Student: What are we starting from, and how does it sit?

The target is a head-to-tail stopper protein: MVGPKFALLYTVTKIRPGTTVINDHGDETTTEEVTEEVAAAGWAEPSDVDKSAFTAPAHYEYALDLFADAGHIVVGDHVEVDGTRYKAIGRSNFDHGPFGWAPGLDVIKLGRSIG

The binder is a nanobody, numbered sequentially along its chain: EVQLVESGGGLVQAGDSLRLSCTASGRISSRSLAAWFRQAPGKEREFVSVIMLIFDRTDYADSVRGRFSISADSAKNTVYLQMNSLKPEDTAVYYCAVVSILYIDSYTLESEYAHWGQGTQVTVSS

Predicted starting complex, target first:
Amino acid sequence: MVGPKFALLYTVTKIRPGTTVINDHGDETTTEEVTEEVAAAGWAEPSDVDKSAFTAPAHYEYALDLFADAGHIVVGDHVEVDGTRYKAIGRSNFDHGPFGWAPGLDVIKLGRSIG
Amino acid sequence: EVQLVESGGGLVQAGDSLRLSCTASGRISSRSLAAWFRQAPGKEREFVSVIMLIFDRTDYADSVRGRFSISADSAKNTVYLQMNSLKPEDTAVYYCAVVSILYIDSYTLESEYAHWGQGTQVTVSS
């Protein structure tokens, strides 16, 4: 079924942090971060009402909603938006609504570390 | 619970314009999609137009693109459908819908809700 198509005007960066390994000298080192570009329709700060309706994980503040190409970002991923690093702390979409179509957008709640 | 009430339907001649309104009884989240659907007798309900409220971005079914325009006034909790150059094929009951996001995975479950209006009849005669 044909449904709405929204422009993906922006790109954000999904980041998988490096892992800690032991080198040949017995020292701990960290592998390089791995990045992936993800197309996005945009982002916006949540309102006070939106924040009060969502319980963020410990040590994170719900700071941003990201409207991203579906299927690329899951809860727990790190995401850089406009130079700022966030953690994905919630994911929603419109794919199971009454429209009978999937718009192909995930709404990712992004958290900023506090503390 | 949000209730949606459509208005502005009626009987018009081909080539005329109508403006439909859909007013919500309470606040609609800017993260929602608002949409118009229509159903003609003996046919399945079909998509007409949608607006992504947060970015004011729109899309339309091909059959109405260029003739219909969706807009919203968030201060009035109202979504509009401006219908120009109406054709007899546009005859249908027009439904307003608002769809909140559906959680897939999250630390907190957020309920998905779709709200529908009761519909308003638009009849376009030759």

Tutor: Its CDR2 lies against the target's Phe6 and Phe67, CDR3 runs alongside target residues 91 to 94, and the framework meets the target loop bearing Phe99 and Trp101. All structures and binding effects here are computed, not measured.

Student: Binder Ile101 in CDR3 rests on the target's Ser92, Phe94 and Val107. Does Ile101 to Thr improve or worsen binding?

Tutor: It worsens predicted binding sharply. No reliable pose emerges, perhaps because a hydroxyl suits this greasy patch poorly.

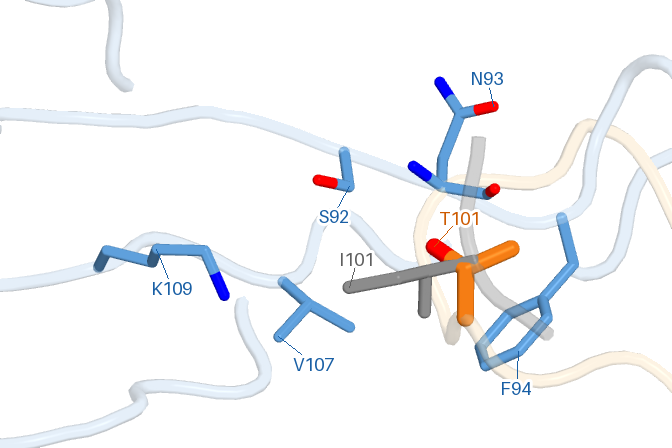
Ile101 to Thr, overlaid on the parent's pose near target Phe94 and Val107, with the old side chain gray, the new orange and target residues blue. Each close-up shows one of several predicted models, with close polar atoms joined by dashes; a bond that most other predictions lack is treated as absent in the text.

Student: Phe55 in CDR2 covers target Gly42, Trp43 and Phe67. Does Phe55 to Ser cost us anything?

Tutor: Yes, a great deal of predicted binding. The model cannot place this candidate confidently; serine is probably too small to cover that surface.

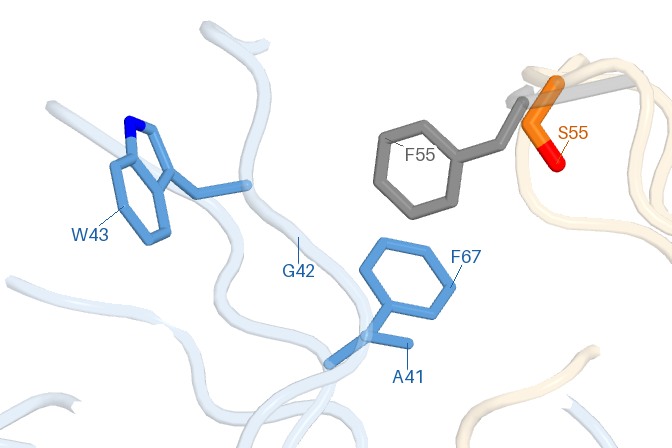
Phe55 to Ser, overlaid on the parent's pose beside target Gly42, Trp43 and Phe67.

Student: Asp105 in CDR3 touches target Val75 and Arg91, pairing backbones with the latter. Does Asp105 to Ser lose affinity?

Tutor: Yes, predicted affinity plunges, and the pose becomes uncertain. Serine could keep the backbone bond, so losing the negative charge near Arg91 may be responsible.

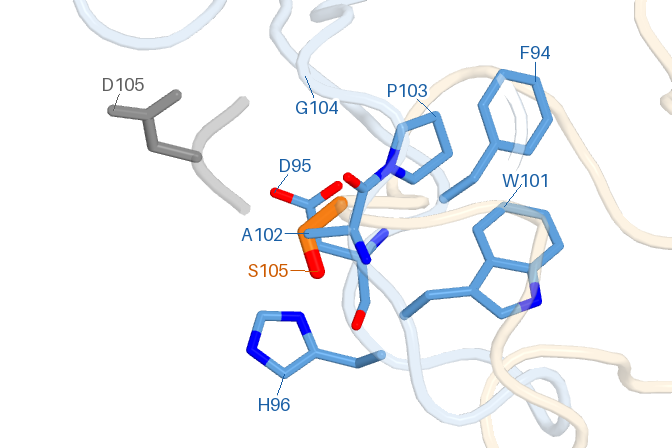
Asp105 to Ser, overlaid on the parent's pose, with target Phe94, His96 and Trp101.

Student: Leu33 in CDR1 meets target Phe6 and Phe94. Should Leu33 to Trp go into affinity maturation?

Tutor: No, it is predicted to undermine binding badly. No dependable pose remains, suggesting the indole is too bulky here.

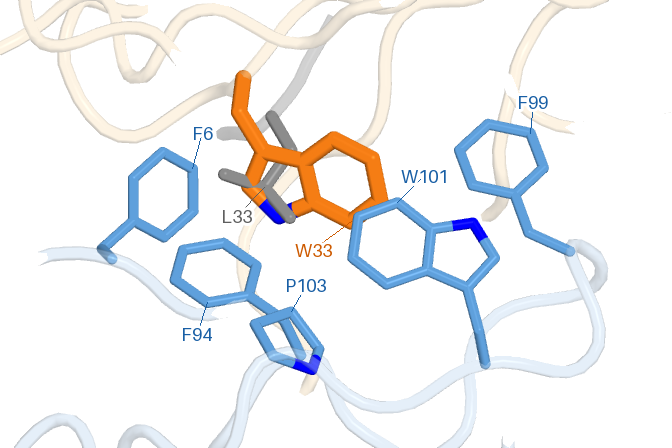
Leu33 to Trp, with target Phe6 and Phe94.

Student: Leu102 in CDR3 pairs backbones with target Asn93. Would Leu102 to Ser be an upgrade?

Tutor: More of a wash, by prediction. Serine keeps that hydrogen bond and touches target His96, so the backbone seems to do the work.

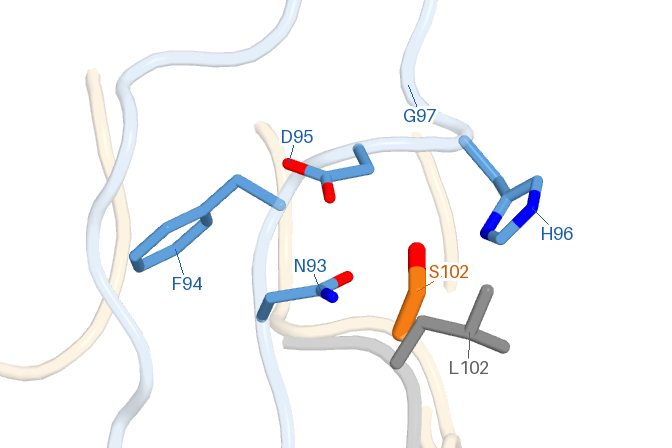
Leu102 to Ser, with target Asn93 and His96.

Student: Binder Ala35 sits against target Phe99. Does Ala35 to Val help or hurt?

Tutor: Neither; it looks neutral in the model. Valine also reaches target Trp101, and the framework picks up target Met1, without evident benefit. We keep the parent sequence.

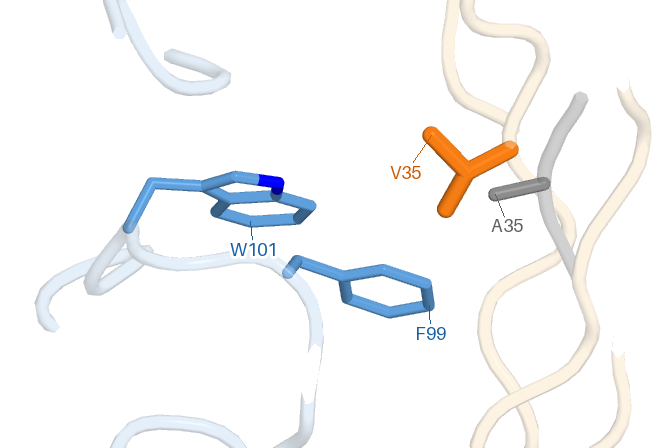
Ala35 to Val, with target Phe99 and Trp101.

Student: Arg31 in CDR1 forms a salt bridge with target Asp65 and hydrogen-bonds to the backbone of target Glu45. Is there a cost to Arg31 to His?

Tutor: Yes, a heavy predicted loss, with no trustworthy pose. Shorter and mostly uncharged, histidine probably cannot maintain those links.

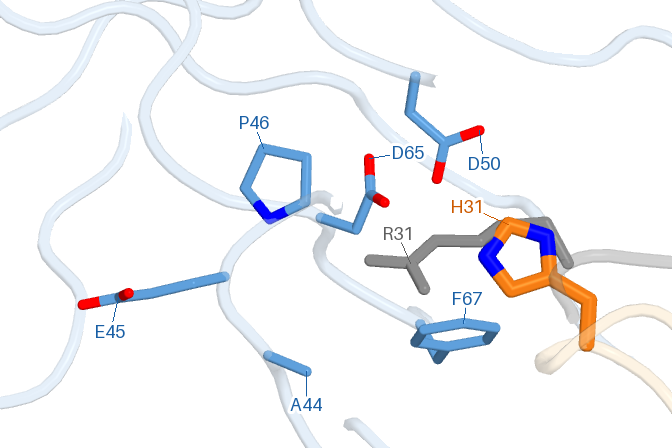
Arg31 to His, with target Glu45 and Asp65.

Student: Back at Leu102 and its backbone bond to target Asn93, does Leu102 to Thr lose affinity?

Tutor: No, predicted affinity is preserved. Threonine keeps that bond and adds another to Asn93's backbone, but the side chain again seems to matter little.

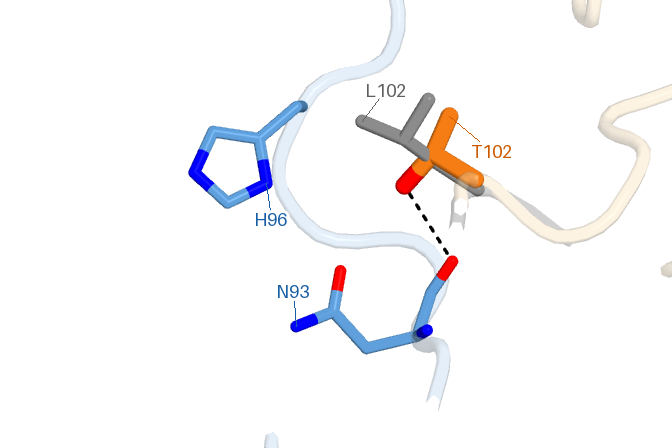
Leu102 to Thr, with target Asn93 and His96.

Student: Ser29 in CDR1 only grazes target Asp50. Is Ser29 to Pro worth including?

Tutor: It is optional, as predicted binding seems unaffected, and we leave it out. Proline makes no lasting contact, though binder Arg31 now touches target Phe67. There was probably little to lose.

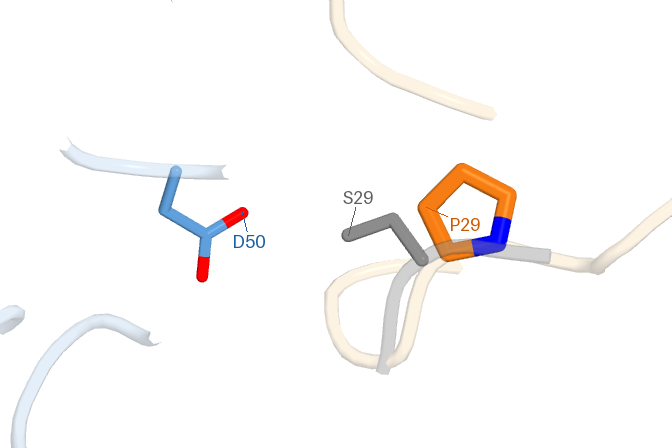
Ser29 to Pro, with target Asp50.

Student: Suppose we combine Ser32 to Gln, Met52 to Ile and Ala97 to Ser. Ser32 has no stable contact, Met52 lies against target Phe6, Phe67 and Leu105, and Ala97 meets target Phe99. An upgrade?

Tutor: No, a steep predicted downgrade without a credible pose. Branched isoleucine might fit worse than flexible methionine, but no single replacement can be blamed.

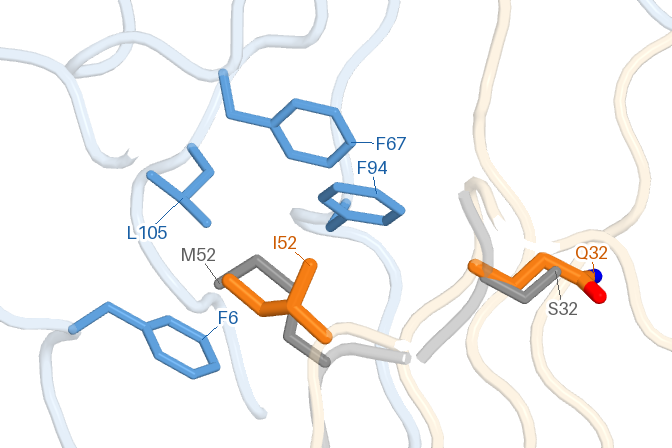
Met52 to Ile and Ser32 to Gln, with target Phe6, Phe67 and Leu105.

Student: What about Ile101 to Pro, Leu102 to Ser and Tyr107 to Ala together? Ile101 rests on target Ser92, Phe94 and Val107, Leu102 bonds to target Asn93, and binder Tyr107 has no consistent contact.

Tutor: They improve predicted binding, and this becomes the parent sequence. Pro101 retains Phe94 and Val107, Ser102 keeps the backbone bond, and Ala107 stays clear of the target; contacts elsewhere come and go. Proline, nonpolar unlike threonine, may stiffen the loop while covering the patch, but the credit belongs to the combination.

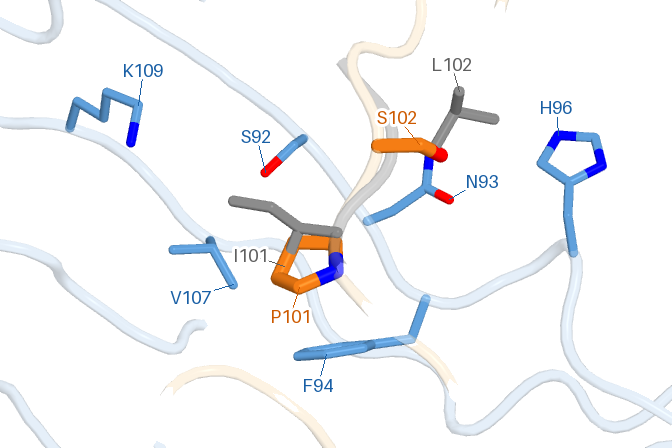
Ile101 to Pro and Leu102 to Ser, with target Asn93, Phe94 and Val107.

Student: Do Leu33 to Ile, Phe55 to Tyr and Ile104 to Pro together cost anything? On the target, Leu33 now touches Phe6, Phe94, Trp101 and Pro103; Phe55 covers Gly42, Trp43 and Phe67; and Ile104 lies along Arg91, Ser92 and Asn93.

Tutor: Yes, predicted binding falls a long way. Ile33 keeps the same partners, and Tyr55 adds hydrogen bonds to the backbone of target Trp43 and Ala44, but Pro104 only brushes its neighbours. That lost packing is a plausible, unproven cause.

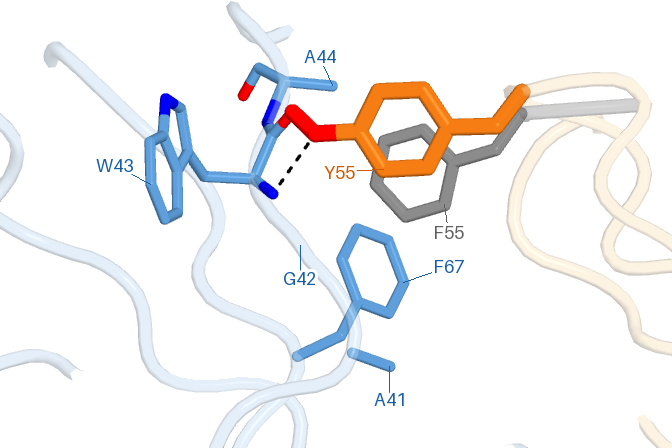
Phe55 to Tyr, with target Trp43, Ala44 and Phe67.

Student: Take Leu33 to Trp, Met52 to Val and Tyr113 to Leu. Leu33 has those same partners, Met52 touches target Phe6 and Ala41, and Tyr113 meets target His96. Is affinity lost?

Tutor: Yes, the predicted loss is large, and no convincing pose survives. Trp33 was damaging alone and could explain it, leaving the other replacements unresolved.

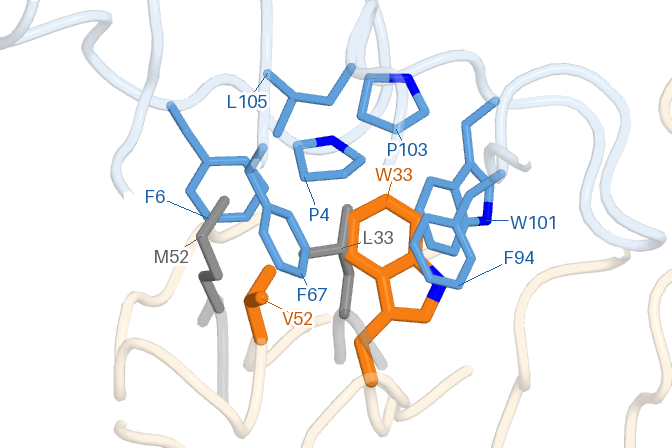
Leu33 to Trp and Met52 to Val, with target Phe6, Phe94 and Leu105.

Student: Arg57 in CDR2 hydrogen-bonds to the backbone of target Ala7 and Ala41. Should Arg57 to Ile go in?

Tutor: Yes, it boosts predicted binding and joins the parent sequence. Isoleucine trades those bonds for packing against target Phe6 and Ala41, while binder Asp59 regains a bond to the backbone of target Lys5. Extending the hydrophobic cluster seems worth more than arginine's polar links.

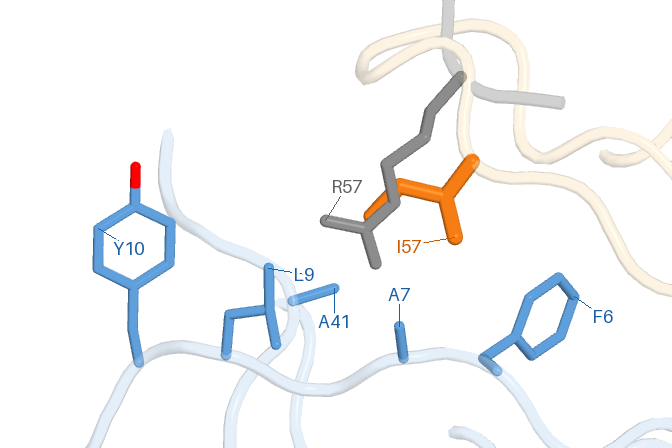
Arg57 to Ile, with target Phe6, Ala7 and Ala41.

Student: Met52 now contacts target Phe6, Ala41 and Leu105. Would Met52 to Asp be an upgrade?

Tutor: No, a severe predicted downgrade, with no settled pose. Burying a carboxylate among nonpolar residues is probably too costly.

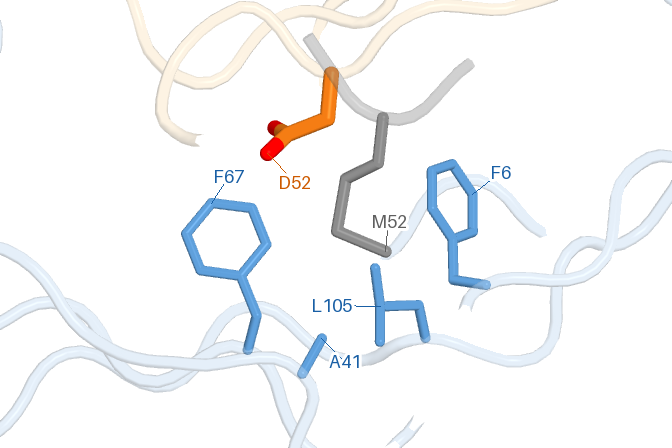
Met52 to Asp, with target Phe6, Ala41 and Leu105.

Student: Ala114 in CDR3 hardly reaches target His96 and Pro98. Does Ala114 to Phe improve or worsen binding?

Tutor: It improves predicted binding and is carried forward. The ring lies against target Gly97, Pro98 and Trp101, apparently filling space that alanine left empty, although binder Leu33 loses touch with target Phe6 and Trp101.

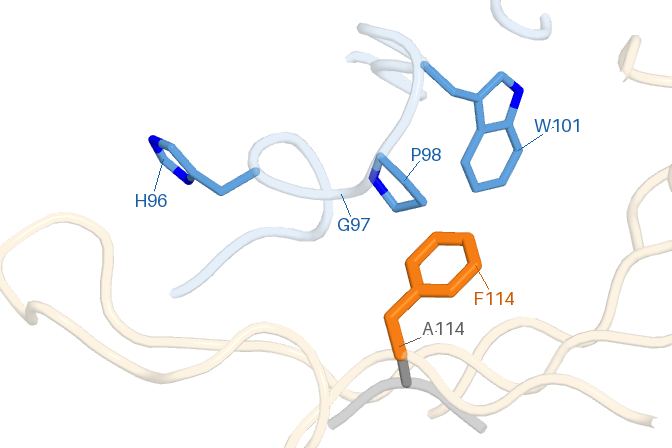
Ala114 to Phe, with target Gly97, Pro98 and Trp101.

Student: Which candidate is best overall?

Tutor: That one, with Ile57, Pro101, Ser102, Ala107 and Phe114. It has a confidently modelled interface and far better predicted binding than the start.

Its sequence is: EVQLVESGGGLVQAGDSLRLSCTASGRISSRSLAAWFRQAPGKEREFVSVIMLIFDITDYADSVRGRFSISADSAKNTVYLQMNSLKPEDTAVYYCAVVSPSYIDSATLESEYFHWGQGTQVTVSS

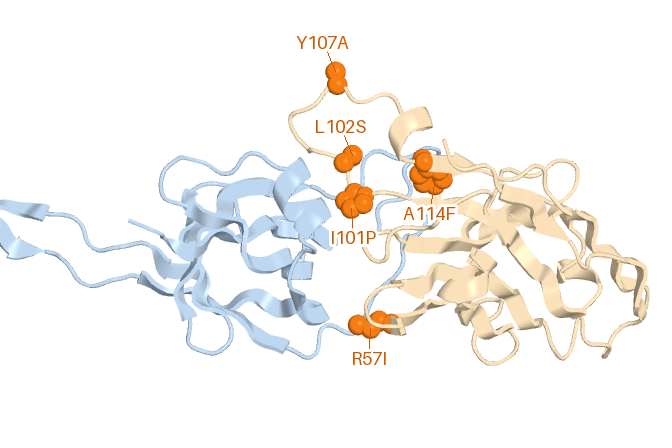
The final complex, with the target pale blue, the binder pale orange and side chains that differ from the start as orange spheres.

Student: So what does this target want from a binder?

Tutor: The predictions favor broad hydrophobic coverage with a few polar anchors. Binder Met52, Phe55 and Ile57 cover the target surface around Phe6, Ala41 and Phe67. Medium-sized nonpolar residues at binder positions 33 and 101 suit target Phe94, and an aromatic at 114 suits the target's Pro98 and Trp101. Keep Arg31 for target Asp65, the backbone bond from position 102 to target Asn93, and probably Ile104. Asp105 also seems worth keeping, though it makes no clear contact in the final model.

The predictions disfavor a charge at binder position 52, small polar residues at 55 or 101, a bulky ring at 33, and histidine at 31. Extra hydrogen bonds alone do not guarantee a predicted gain.